Substitutions in a nanobody designed against phosphoribosyl-ATP pyrophosphatase

The target is a bacterial phosphoribosyl-ATP pyrophosphatase.

Target sequence: MHTIFSTLESLIADRLQAAPEASYVASLNAKGLDAILKKIGEESSEVIIAAKNASHDEIVYEACDLIFHLFILLKQQNIPLSDIEKELTRRLGVSGLTEKANRNTN

Starting nanobody, numbered sequentially rather than by an antibody scheme: QLQLVESGGGLVQAGGSLRLSCTASGSSSFMGWFRQGPGKEREFVAVILWFSGVTYYVDSVKGRFTISRDNAKNTLYLQMNSLKSEDTAVYYCAADDPRGPIRYAYWGKGTRVTVSS

Backbone model:
């Protein structure tokens, strides 16, 4: 499926190919897993703060920053976005919905 | 500082075609086109990821517009076919700074496209 999220995954892959001084993604990855995990914790806190401020735009902004850093972690660990999609599908118990969607996609 | 210079705008009849160009003075990880119609806010049109060539389009232009790039010339293109009056806008080239967050950090001054009926 071609979505803005799959495009973001591809962008992260592209940015990882650059030298660390030329790319934030490459710089963060070069610092290692703990640096990526620290950013995820920080952005999670920013989402909490934005929600406490009751600011629609801040919530959207910080949620996107959190998603971005989660996707960096996934790429660093060689976990494709499709694995996340499969697990979410499993949790929703949507095998009937998945079967109907596959049947209709021609 | 990355400099972006658009060209190729003009007057065209509905149903016609036009090709926009944007020359960049340096490199980026993605570049895109935005447009601003009369009395409207600036809106996203299309983006291309510079290394992979992966593209994404707003639904209203899918199948009519094609974004592409020429790495050797450091130039971004927008081929616009089957033009409609609602495509009338100033078109802006934009590029990221890969050292920062995901956002368009650099903008051109724009090129005007007018589609007459």
């Amino acid at each position: 499926m071609h979505t803005i999220f799959s495009t973001l995954e591809s962008l992260i892959a592209d940015r990882l190919q650059a030298a660390p001084e030329a790319s934030y993604v490459a710089s963060l990855n070069a610092k290692g897993l703990d640096a990526i995990l620290k950013k995820i914790g920080e952005e999670s806190s920013e989402v909490i703060i934005a929600a406490k401020n009751a600011s629609h735009d801040e919530i959207v902004y910080e949620a996107c920053d959190l998603i971005f850093h989660l996707f960096i972690l996934l790429k660093q660990q060689n976990i494709p976005l499709s694995d996340i999609e499969k697990e979410l599908t499993r949790r929703l118990g949507v095998s009937g919905l998945t079967e109907k969607a596959n049947r209709n996609t021609n | 500082q990355l400099q972006l210079v658009e060209s190729g705008g003009g007057l065209v009849q509905a149903g016609g075609s036009l090709r926009l160009s944007c020359t960049a003075s340096g490199s980026s990880s993605f570049m895109g086109w935005f447009r601003q119609g009369p009395g409207k806010e600036r809106e996203f049109v299309a983006v291309i990821l510079w290394f992979s060539g992966v593209t994404y389009y707003v639904d209203s232009v899918k199948g009519r517009f094609t974004i592409s790039r020429d790495n050797a010339k450091n130039t971004l293109y927008l081929q616009m076919n089957s033009l409609k009056s609602e495509d009338t806008a100033v078109y802006y080239c934009a590029a990221d700074d890969p050292r920062g967050p995901i956002r368009y950090a650099y903008w051109g001054k724009g090129t005007r496209v007018t589609v007459s009926s």

All structures here are computed, so every effect on binding is a prediction rather than a measurement.

The first candidate carries Arg99→Asn, replacing a binder arginine that rests against target Ala22. Set against the starting design, which serves as the template, it is predicted to perform far worse. The model no longer places the binder with confidence, so no new contacts can be assigned. The length or charge of arginine may help seat this binder loop.

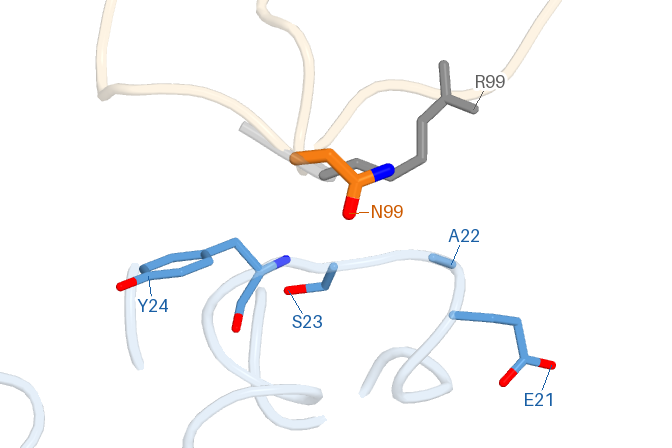
Arg99→Asn, with the old side chain in gray, the new one in orange, and target Glu21, Ala22, Ser23 and Tyr24 in blue. The close-ups each come from a single predicted structure, whose polar contacts are dashed; some don't hold up in repeat predictions, and the text doesn't count them.

Arg99→Tyr puts an aromatic ring in place of the same arginine beside target Ala22. The substitution greatly weakens predicted binding. Again no reliable binding arrangement emerges, which suggests that bulk alone cannot stand in for a flexible, positively charged side chain.

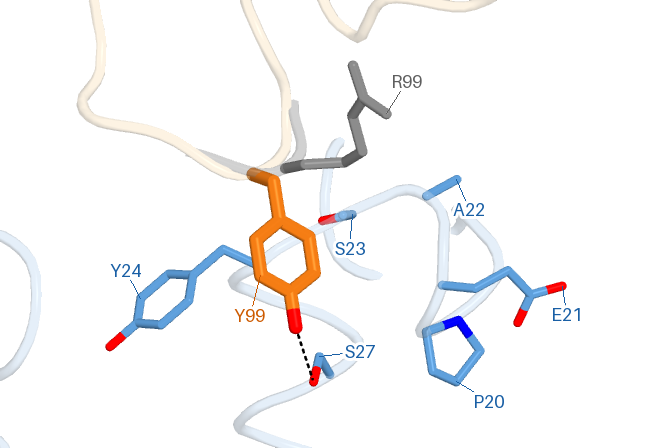
Arg99→Tyr, shown with target Pro20 through Tyr24 and Ser27.

Leu49→Asp changes a binder residue that lies against Thr7, Ser10 and Leu11 on a target helix. Incorporating it is expected to reduce affinity sharply. The binder's position becomes uncertain, probably because a carboxylate is costly to bury where leucine covered an uncharged, partly hydrophobic surface.

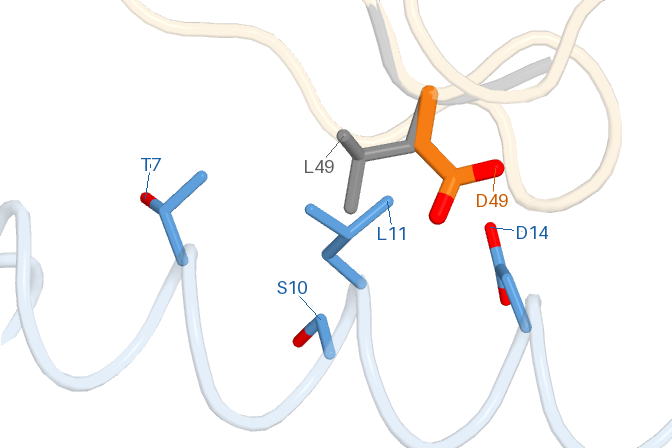
Leu49→Asp laid onto the template's pose, with target Thr7, Ser10, Leu11 and Asp14.

Ser29→Gly removes the side chain of a binder serine that hydrogen bonds to target Arg15. The binder is predicted to engage the target about as before, and the template is kept. Gly29 makes no consistent contact, and binder Leu49 leaves target Thr7, while binder Phe51 gains a backbone hydrogen bond to target Asp14 and packing with target Gln17. The serine's bond appears either dispensable or offset by these shifts.

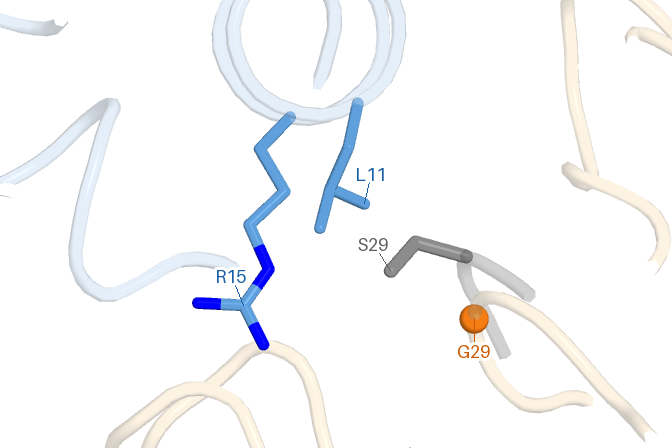
Ser29→Gly, shown with target Leu11 and Arg15.

Phe51→Arg replaces a binder ring that leans on target Asp14. The substitution greatly boosts predicted affinity, and this candidate becomes the template. Arg51 lies against both Asp14 and Gln17 of the target. A long, positively charged side chain plausibly suits this acidic, polar patch better than a phenyl ring, although no salt bridge is seen.

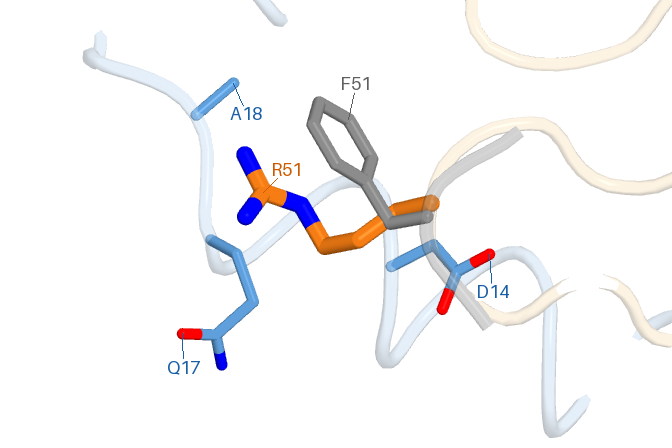
Phe51→Arg, shown with target Asp14, Gln17 and Ala18.

On the Arg51 template, Tyr56→Ser shortens a binder residue that covers target Thr3 and Ile4. Binding drops steeply, according to the model. Ser56 has no lasting contact with the target, and binder Ile102 loses its contact with target Leu8, although binder Pro98 now meets target Ser23. Serine is probably too small to replace the ring's packing surface.

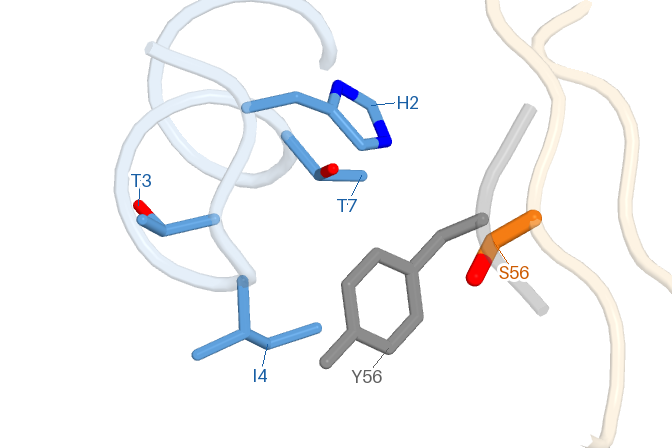
Tyr56→Ser, shown with target His2, Thr3, Ile4 and Thr7.

Val54→Ser alters a binder valine that sits against target Ser10. This candidate is predicted to underperform the template by a wide margin. Ser54 only grazes the target serine, so the loss of valine's branched, nonpolar surface is a likely cause.

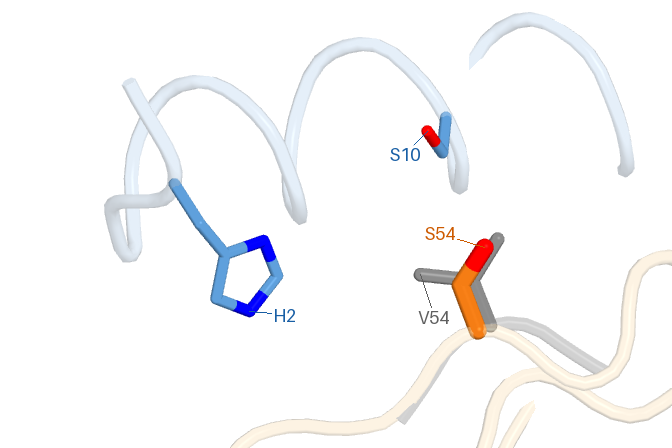
Val54→Ser, shown with target His2 and Ser10.

Ser29→Asp places a negative charge at the binder position that hydrogen bonds to target Arg15. It severely weakens modeled binding. Although the charges look complementary, no dependable complex is obtained. Target Arg15 already pairs with binder Asp96, and another carboxylate nearby may crowd or repel that partner.

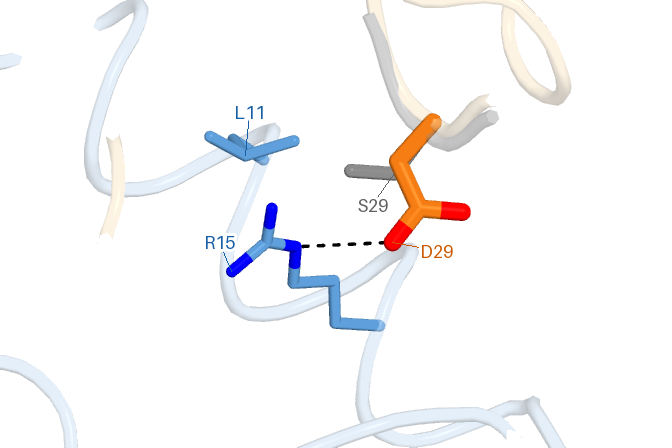
Ser29→Asp, shown with target Leu11 and Arg15.

Pro98→Gly replaces a binder proline whose backbone hydrogen bonds to the backbone of target Tyr24. Introducing it is expected to cut affinity substantially. The backbone bond survives, but binder Arg99 no longer rests on target Ala22. Proline restricts backbone rotation and may hold the loop in a shape that glycine cannot maintain.

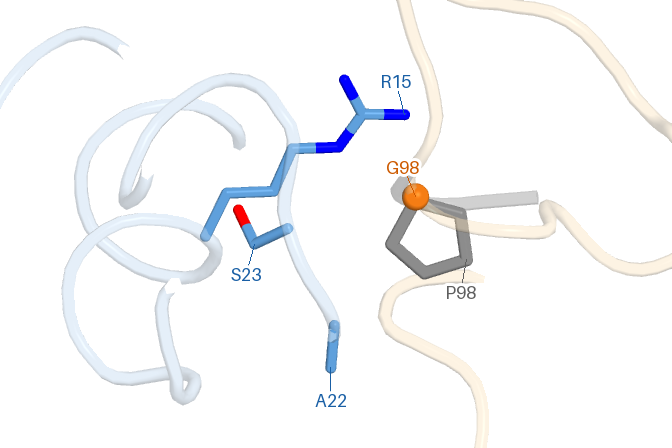
Pro98→Gly, shown with target Arg15, Ala22 and Ser23.

Val54→Asn introduces an amide where the binder's valine meets target Ser10. The binder is now predicted to bind much less readily. Asn54 hydrogen bonds to that serine, while binder Ile102 loses touch with target Leu8. The new bond may not repay the cost of stripping water from the amide and giving up nonpolar packing.

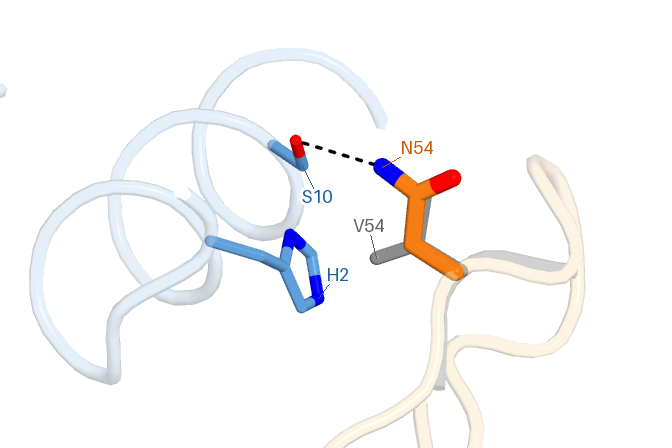
Val54→Asn, shown with target His2 and Ser10.

Pro98→Asn puts a polar side chain on the binder residue that pairs, backbone to backbone, with target Tyr24. The substitution heavily compromises computed affinity. That bond persists and binder Pro101 reaches target Asp65, but binder Arg99 again parts from target Ala22. The loss shared with glycine supports a role for proline in shaping the loop.

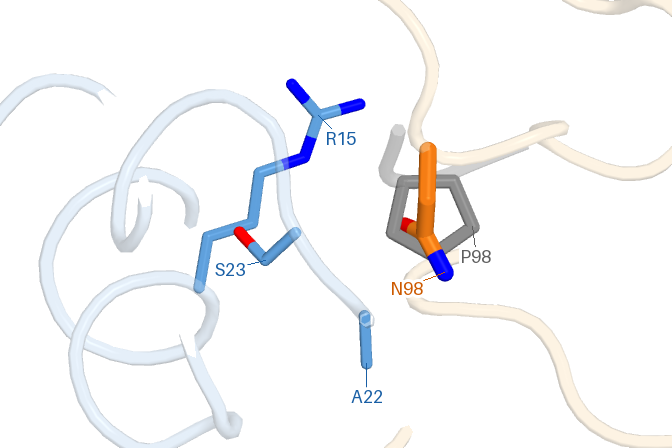
Pro98→Asn, shown with target Arg15, Ala22 and Ser23.

Val54→Tyr installs a large aromatic residue at the binder position touching target Ser10. In the model, binding falls sharply. Tyr54 hydrogen bonds to target His2 and Ser6 and lies against target His2, Thr7 and Ser10, while binder Ile102 loses target Leu8. The richer local contacts do not explain the result, though the ring might shift the binder away from its hydrophobic contacts elsewhere.

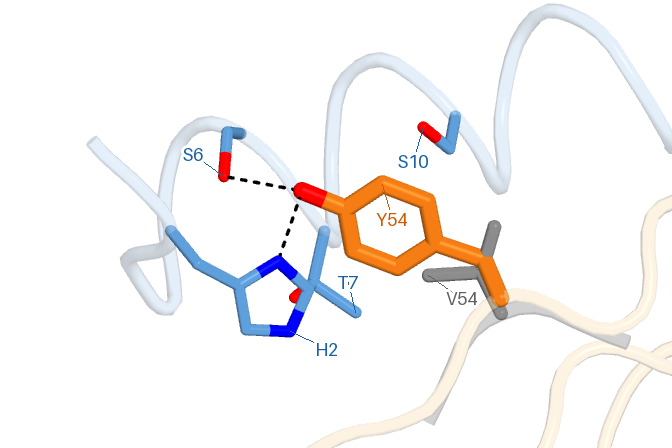
Val54→Tyr, shown with target His2, Ser6, Thr7 and Ser10.

Tyr56→Arg exchanges the binder ring over target Thr3 and Ile4 for a long, charged side chain. Compared with the template, the candidate is predicted to perform worse. Arg56 hydrogen bonds to the backbone of target His2 and Thr3 and contacts target Ile4 and Thr7. Binder Pro98 gains target Ser23, and binder Ile102 loses target Leu8. The penalty is milder than with serine, suggesting that arginine recovers part of what the ring provides.

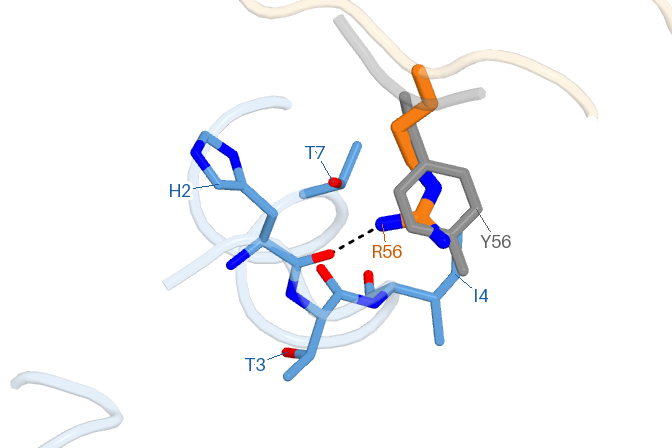
Tyr56→Arg, shown with target His2, Thr3, Ile4 and Thr7.

Gly100→Arg adds a side chain to a binder residue whose backbone hydrogen bonds to target Arg15. Incorporating it is expected to raise affinity, and it joins Arg51 in the template. The backbone bond remains, and neighboring binder Pro101 now settles against target Tyr24. No contact is seen for the arginine side chain itself, so the benefit may come indirectly through the loop's conformation.

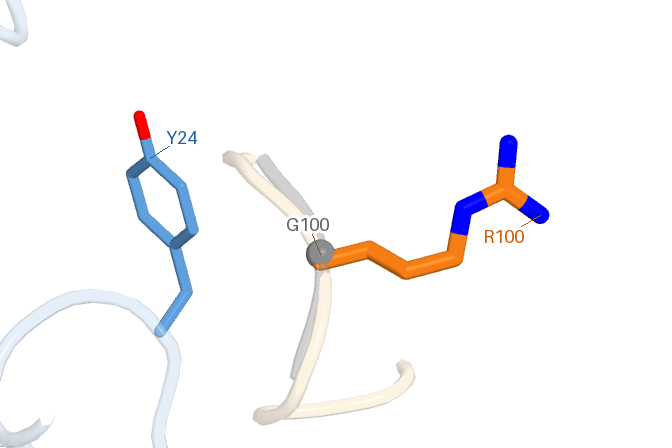
Gly100→Arg, shown with target Tyr24.

Thr55→Tyr enlarges a binder residue that bonds through its backbone to target His2. The binder is predicted to bind about as readily as before, so the template stays unchanged. Tyr55 lacks that hydrogen bond and only brushes target Thr7, which suggests that this position contributes little.

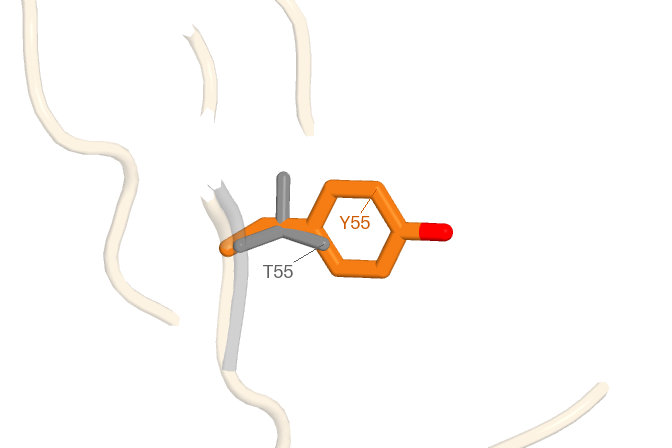
Thr55→Tyr, with no target residue close enough to be drawn.

Asp96→Glu lengthens the binder side chain that forms a salt bridge with target Arg15. The substitution strongly compromises predicted affinity. The charge is conserved, yet the model cannot settle on a trustworthy complex. The salt bridge probably depends on a geometry that the extra methylene group disturbs.

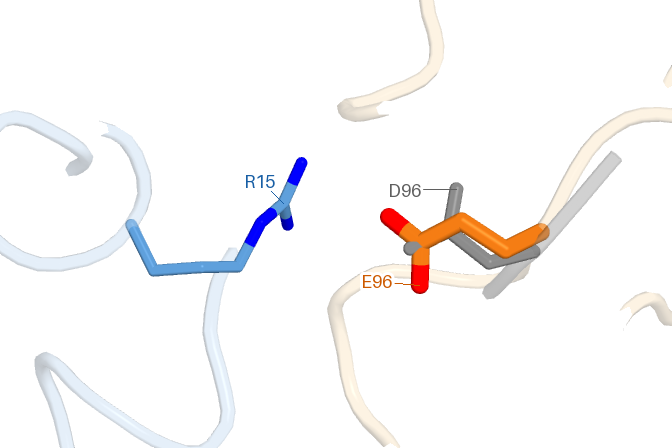
Asp96→Glu, shown with target Arg15.

The best design overall carries Phe51→Arg and Gly100→Arg. It is predicted to bind far better than the starting nanobody, and its interface is modeled with confidence.

Final sequence: QLQLVESGGGLVQAGGSLRLSCTASGSSSFMGWFRQGPGKEREFVAVILWRSGVTYYVDSVKGRFTISRDNAKNTLYLQMNSLKSEDTAVYYCAADDPRRPIRYAYWGKGTRVTVSS

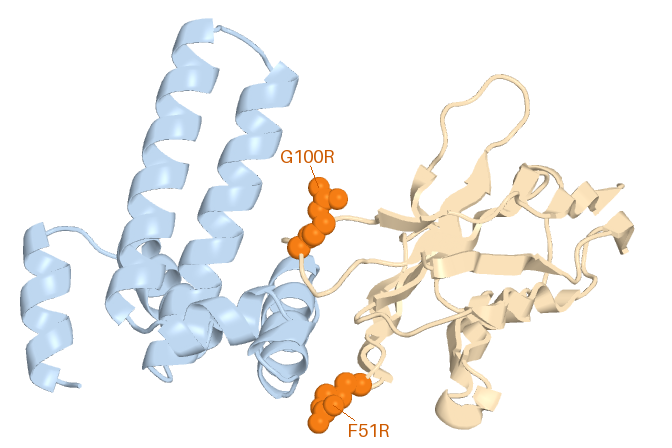
The whole final complex, with the target in pale blue, the binder in pale orange, and the side chains that differ from the start as orange spheres.

The predictions favor a binder that covers the target's N-terminal helix with nonpolar side chains. Binder Phe30, Leu49 and Ile102 converge on target Leu11, with Ile102 also reaching target Leu8 and Phe68, although only Leu49 among these is probed by substitution. A compact valine is preferred at binder position 54 against target Ser10, and an aromatic ring at position 56 over target Thr3 and Ile4. At the polar end of the helix, the predictions favor binder Arg51 beside target Asp14 and Gln17, and the short carboxylate of binder Asp96 paired with target Arg15. Around target Ala22 to Tyr24, they favor a binder loop that keeps Pro98 and Arg99 and adds Arg100.

Binder positions 29 and 55 tolerate glycine and tyrosine, respectively, without predicted gain. The changes to avoid in the binder, according to the models, are aspartate at 29 or 49, a longer acid at 96, polar or bulky residues at 54, and replacement of Tyr56, Pro98 or Arg99. Added hydrogen bonds alone do not raise predicted affinity when existing packing is lost along the way.